Client: A phenylalanine on one of the target's helices lies surrounded by binder side chains, and I want to understand the site around it. The target is a DUF3093 domain-containing protein from Propionibacteriales, possibly just one domain of it.

Target sequence: MSQGQSEAPDQPETRSGPEQQRADRQSYAERLTAPLSWWLIAGFFLATFWLAMGFYLGWLQGLAGTAVLGGLAAWVLIDYGSVRVAAGPDGLRAGRARIEWQWVSGVTALDAAATRDRQRVKADARAYLLLRSYLKRAVEVTIDDPADPHPYWLVSCRRPDELARVAQGYLGKRRQ

Starting minibinder: MSLEEARAFRAFLIAYITTHLGMHLYLSRRKGYPPPGAAIVSGIAHAFHTYLLAKVEEEEEELEEEEREREEAQ

Consultant: That is the target's Phe45. The binder's two helices lie along a largely hydrophobic surface running past it to the target's Phe55 and Tyr56. All structures and outcomes here are computational, predicted by a model rather than measured in an assay.

Client: Round 1 changes the binder's leucine 52 to isoleucine and glutamate 66 to lysine. What happens?

Consultant: The modelled interface deteriorates relative to the start, and the binder cannot be placed reliably. In the second helix, Leu52 rests against the target's Phe45, and Glu66 grazes its Arg120. Branching near the backbone might fit poorly, or lysine might repel the arginine.

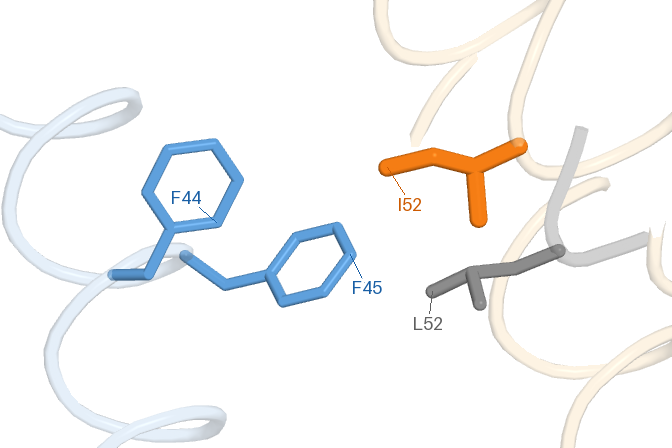
Leucine 52 to isoleucine near the target's Phe44 and Phe45, with the old side chain gray, the new one orange and target residues blue. Each close-up shows one of several predicted models, with close polar atoms joined by dashes; the text goes by what most predictions agree on, which may be fewer bonds.

Client: Round 2: alanine 45 to valine?

Consultant: It scores below the start. The binder's Ala45, in the second helix, sits against the target's Thr48, and with valine the placement becomes uncertain. There is probably little room beyond a methyl group.

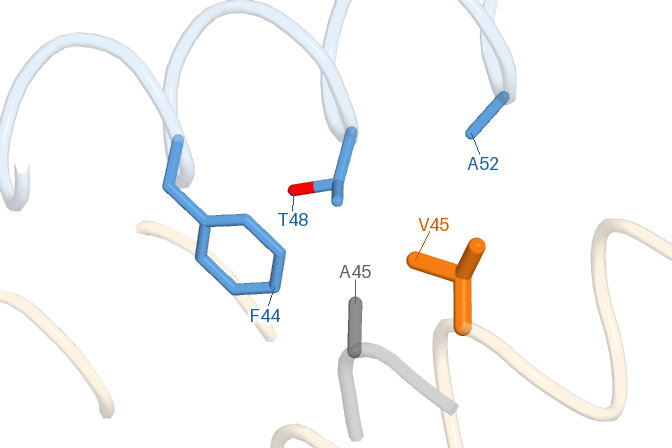
Alanine 45 to valine, with the target's Phe44, Thr48 and Ala52.

Client: What about round 3, phenylalanine 12 to arginine and proline 34 to alanine?

Consultant: The pair is predicted to impair binding severely, leaving no dependable arrangement. The binder's first-helix Phe12 meets the target's Phe45, while Pro34, in the connecting loop, only brushes the target's Tyr56. A charge on a hydrophobic face is a plausible cause, as is a looser loop.

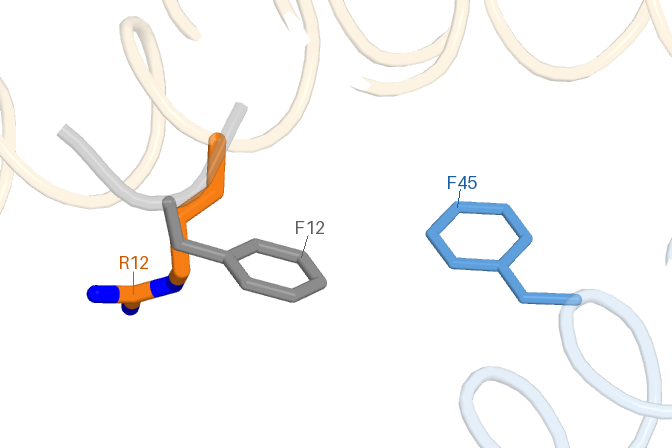
Phenylalanine 12 to arginine beside the target's Phe45.

Client: Round 4 combines proline 35 to tyrosine with phenylalanine 48 to leucine.

Consultant: That greatly underperforms the start in silico. The binder's loop residue Pro35 nestles against the target's Phe55 and Tyr56, and its second-helix Phe48 against Phe44 and Phe45. The variant has no trustworthy placement, and either mutation could disturb an aromatic patch.

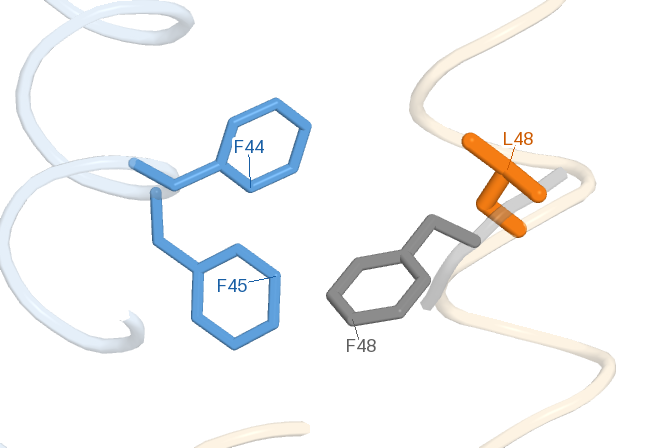
Phenylalanine 48 to leucine, with the target's Phe44 and Phe45.

Client: And round 5, serine 2 to proline with glutamate 71 to arginine?

Consultant: The modelled interface improves, making this the running best. Neither old residue holds a steady contact. Now Pro2, just before the first helix, lies against the target's loop residues Leu131 and Ser133, while Arg71 skims its Ala125. The binder's Glu5 gains the target's Trp38, though Leu27 loses the target's Met53. Proline's rigid ring may settle this end, but it is not tested alone.

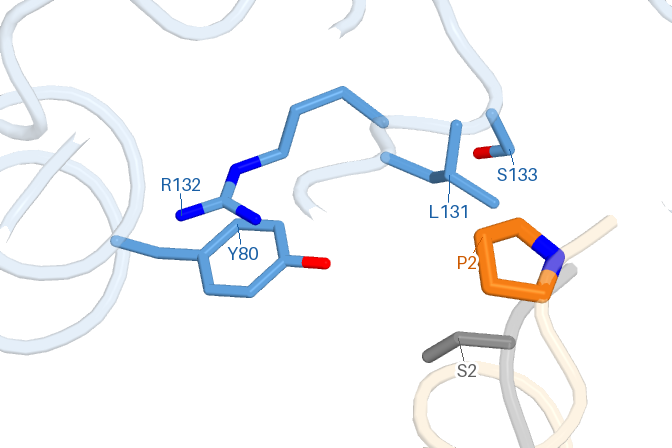
Serine 2 to proline, with the target's Tyr80, Leu131, Arg132 and Ser133.

Client: Round 6: glutamate 5 to tyrosine and glutamate 66 to asparagine?

Consultant: They score far below the running best, with no reliable binding position. The binder's Glu5, early in the first helix, hydrogen-bonds to the target's Tyr80 and Ser133, and Glu66 now forms a salt bridge with the target's Arg120. Removing both carboxylates probably costs polar anchoring.

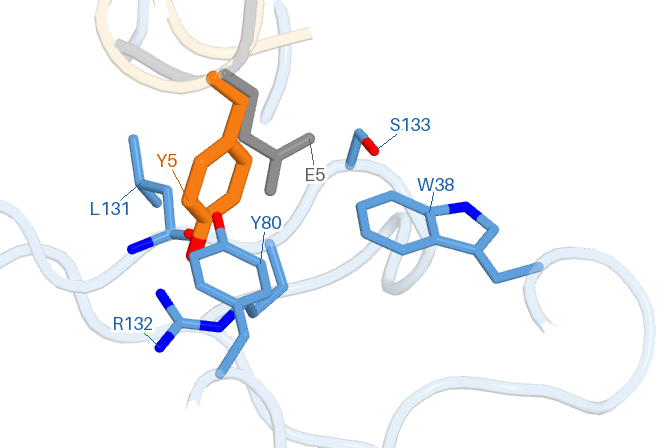
Glutamate 5 to tyrosine, laid onto the earlier design's pose near the target's Trp38, Tyr80 and Ser133.

Client: How does phenylalanine 9 to leucine fare in round 7?

Consultant: It scores about level with the running best and is not kept. Neither side chain at this first-helix position touches the target consistently, which may explain the indifference.

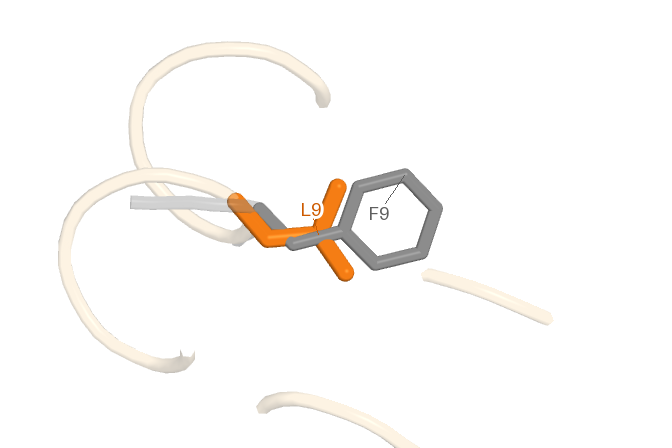
Phenylalanine 9 to leucine, with no target residue near enough to draw.

Client: Round 8 brings glutamate 5 to glutamine and leucine 27 to histidine.

Consultant: Together they are computed to be highly unfavorable, and the placement is again doubtful. Glutamine keeps roughly the shape of the binder's Glu5 but loses its charge, perhaps weakening its hydrogen bonds. Histidine adds polarity late in the first helix, where Leu27 meets the target's Tyr56 and Leu57. Either could be responsible.

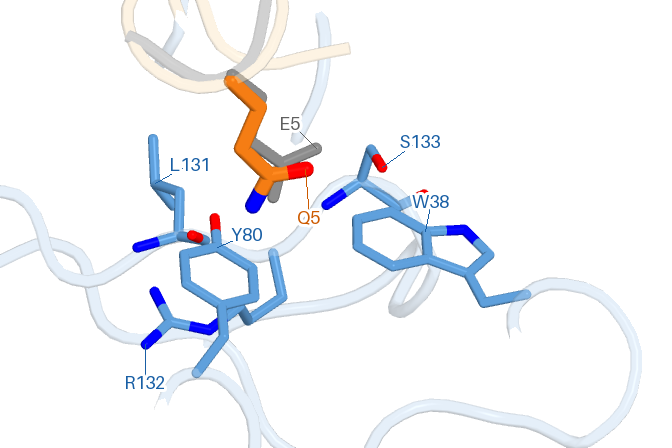
Glutamate 5 to glutamine, laid onto the earlier design's pose near the target's Trp38, Tyr80 and Ser133.

Client: Round 9 is arginine 30 to leucine.

Consultant: This is predicted to improve binding greatly, and becomes the running best. Neither residue, near the end of the first helix, makes steady target contact. The binder's Val41 picks up the target's Thr48, but the contacts hardly explain so large a gain.

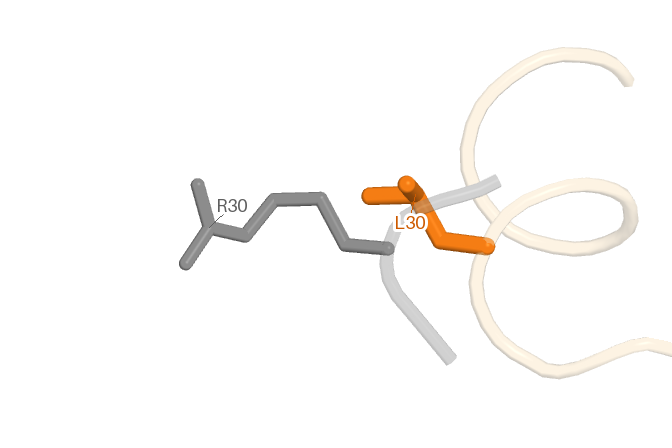
Arginine 30 to leucine, with no target residue close enough to show.

Client: What of round 10, tyrosine 16 to isoleucine and methionine 23 to glycine?

Consultant: The variant outperforms the running best in silico and replaces it. In the first helix, Tyr16 touches the target's Phe45 and Phe49 and hydrogen-bonds to the Phe45 backbone; Ile16 keeps only the nonpolar contact with Phe45. Gly23 gives up methionine's contact with Phe49 and just grazes the target's Met53.

The binder's Ala8 gains the target's Trp38 and Tyr80, and Phe9 gains Trp38, while Glu5 loses Tyr80 and Met1 loses the target's Ser133. Smaller side chains may let the helix settle differently.

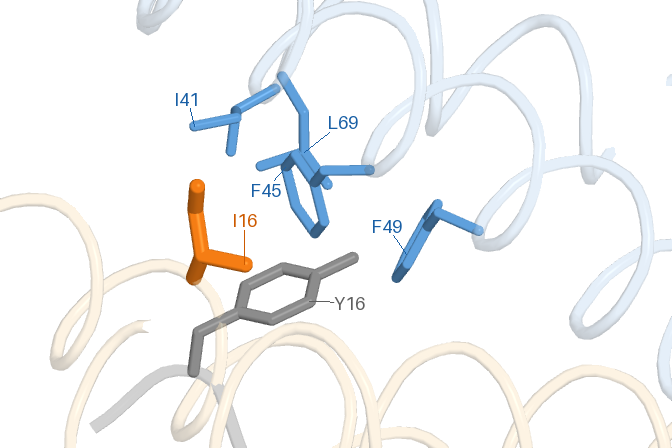
Tyrosine 16 to isoleucine, with the target's Ile41, Phe45, Phe49 and Leu69.

Client: Round 11: isoleucine 16 to methionine and alanine 38 to valine?

Consultant: The modelled interface deteriorates sharply, and no clear docking emerges. The binder's Ala38, in the second helix, is tucked against the target's Ala52, Phe55 and Tyr56, so valine may crowd it. Flexible methionine might also fit the target's Phe45 less well.

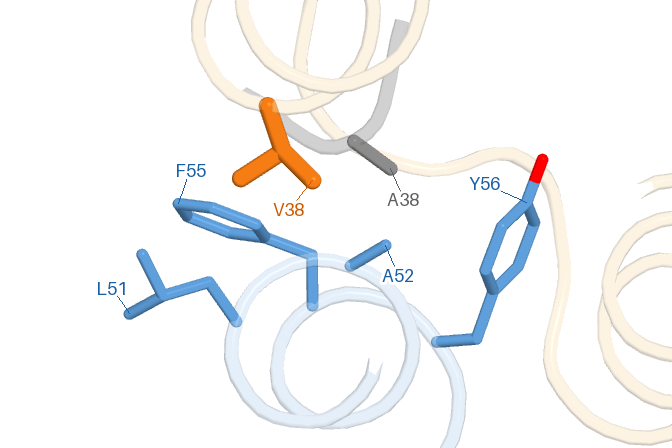
Alanine 38 to valine, laid onto the earlier design's pose near the target's Ala52, Phe55 and Tyr56.

Client: Round 12 pairs phenylalanine 9 to leucine with serine 42 to threonine.

Consultant: This scores above the running best and is carried forward. Leu9 keeps the target's Trp38 but drops phenylalanine's contact with Ile41. Second-helix Thr42, like serine, only brushes the target's Ala52. The binder's Phe12 gains the target's Val76, and His20 gains hydrogen bonds to the target's Thr48 and Phe49 backbone. Leucine alone made no real difference in round 7, but the background has changed, so the credit cannot be assigned.

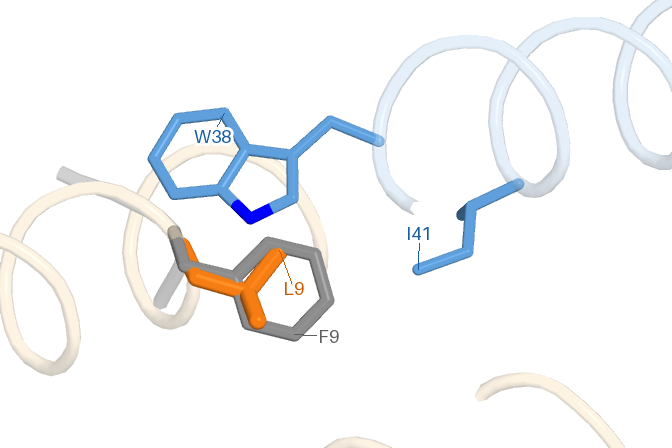
Phenylalanine 9 to leucine, with the target's Trp38 and Ile41.

Client: And isoleucine 16 to alanine, in round 13?

Consultant: It is predicted to impair binding heavily. Alanine still reaches the target's Phe45, but the binder's Ala8 and Leu9 lose the target's Trp38. Ala8 also loses the target's Tyr80, while Glu5 and Met1 regain their earlier contacts. Isoleucine's bulk seems to help position the whole helix.

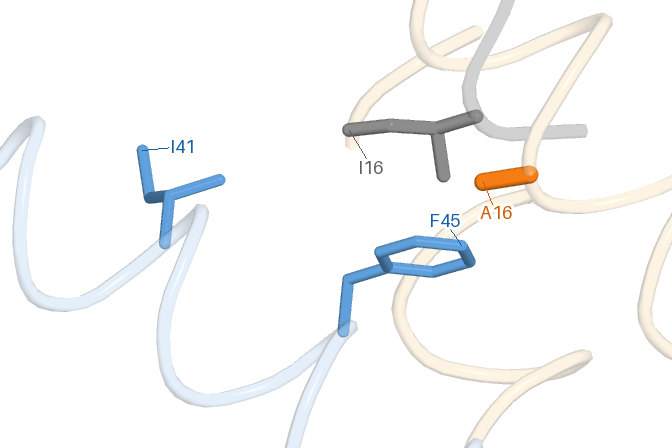
Isoleucine 16 to alanine, with the target's Ile41 and Phe45.

Client: Round 14: leucine 9 to methionine and phenylalanine 48 to isoleucine?

Consultant: That underperforms the running best in silico. Met9 still meets the target's Trp38, and Ile48 its Phe44. The binder's Phe12 gains Trp38 as Glu5 loses it. Losing the aromatic ring may matter, but these contacts do not settle the cause.

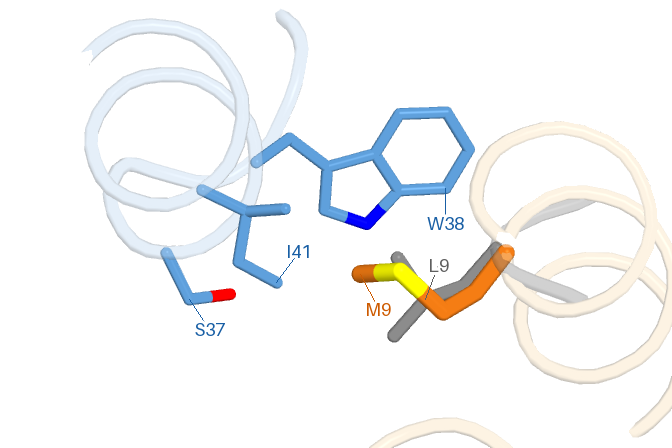
Leucine 9 to methionine, with the target's Ser37, Trp38 and Ile41.

Client: Round 15 changes histidine 24 to tyrosine and histidine 49 to alanine.

Consultant: These are computed to be strongly unfavorable. In the first helix, Tyr24 keeps the backbone hydrogen bond and contact with the target's Tyr56, but lacks histidine's side-chain bond. In the second, Ala49 keeps the target's Phe45 and loses Phe44. The binder's Ala8 also leaves the target's Trp38 and Tyr80, and Pro2 leaves Arg132. Apparently the new contacts, binder Glu5 with target Tyr80 and binder Phe48 with target Phe45, do not compensate.

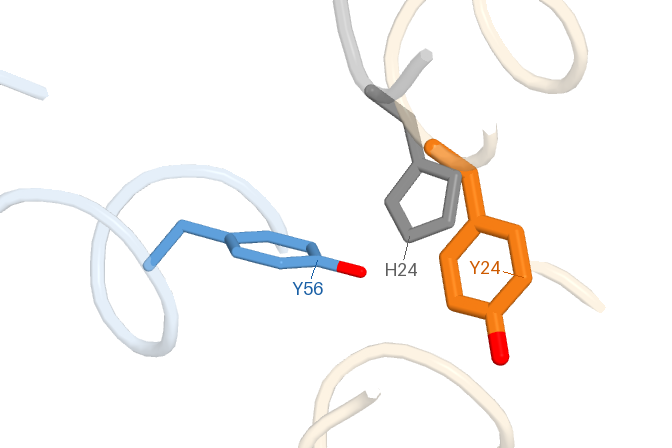
Histidine 24 to tyrosine beside the target's Tyr56.

Client: In round 16, what about histidine 24 to phenylalanine and histidine 49 to phenylalanine?

Consultant: They score below the running best, though less drastically than the previous pair. The binder's Phe49 retains the target's Phe44 and Phe45, which may soften the loss. Phe24 also lacks the side-chain hydrogen bond to the target's Tyr56, although the binder's Ser28 gains one. Both rounds suggest that His24's bond is useful, without isolating it.

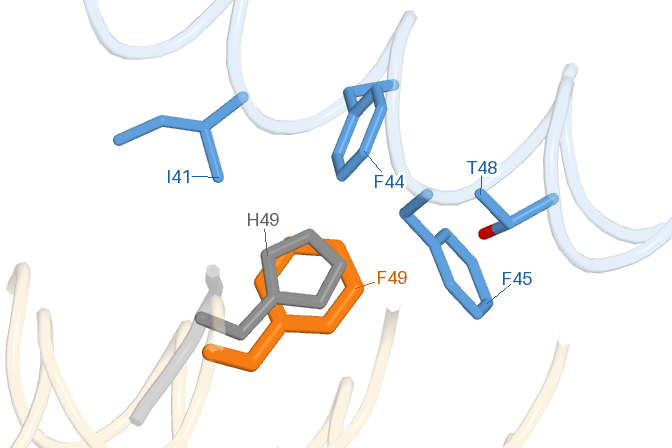
Histidine 49 to phenylalanine, with the target's Ile41, Phe44, Phe45 and Thr48.

Client: Round 17: proline 35 to tryptophan and threonine 42 to valine?

Consultant: The modelled interface deteriorates greatly, leaving the placement unresolved. As in round 4, a large aromatic replaces the binder's compact proline beside the target's Phe55 and Tyr56, and may crowd them or reshape the loop. Valine also removes a hydroxyl near the target's Ala52, so the blame is uncertain.

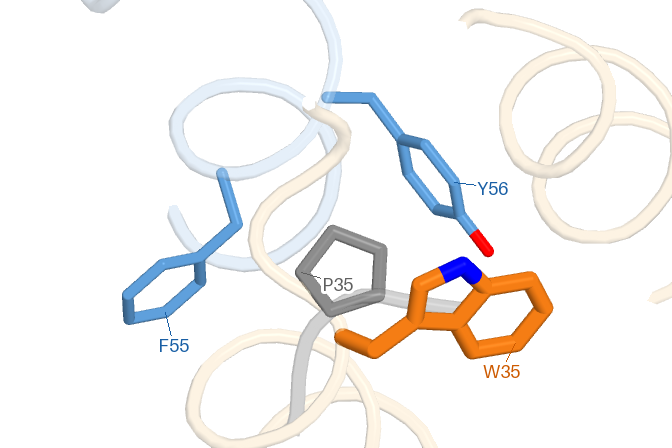
Proline 35 to tryptophan, laid onto the earlier design's pose near the target's Phe55 and Tyr56.

Client: Which design is best overall?

Consultant: The one from round 12, which scores far above the start with a confidently predicted interface. It carries Pro2, Leu9, Ile16, Gly23, Leu30, Thr42 and Arg71.

Final sequence: MPLEEARALRAFLIAIITTHLGGHLYLSRLKGYPPPGAAIVTGIAHAFHTYLLAKVEEEEEELEEEERERREAQ

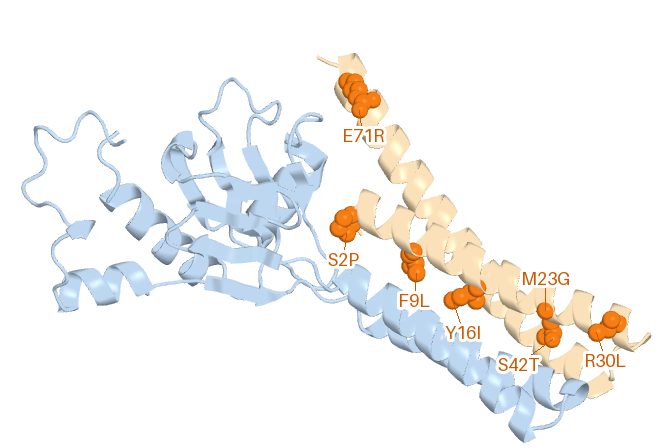
The final complex, with the target pale blue, the binder pale orange and side chains differing from the start as orange spheres.

Client: So what does this target want from a binder?

Consultant: The predictions favor covering the target's Phe44 and Phe45 with the binder's Ile16, Phe48 and His49, with Phe12 on the nearby hydrophobic surface. They favor small binder residues at close approaches: Ala45 against the target's Thr48, and Pro35 and Ala38 against its Phe55 and Tyr56, with Leu27 alongside.

The favored polar pairs, binder first, are Glu5 with Ser133, His20 with Thr48, His24 with Tyr56, and Glu66 with Arg120. Toward the binder's start, Pro2 suits the target's Leu131 loop, and Ala8 and Leu9 suit its Trp38. Leu30 is favored for unclear reasons.

The clearest things to avoid in the binder are alanine at 16 and valine at 45. Evidence from paired mutations also argues against bulk at 35 or 38, charge at 12, and replacing Glu5, His24 or Glu66.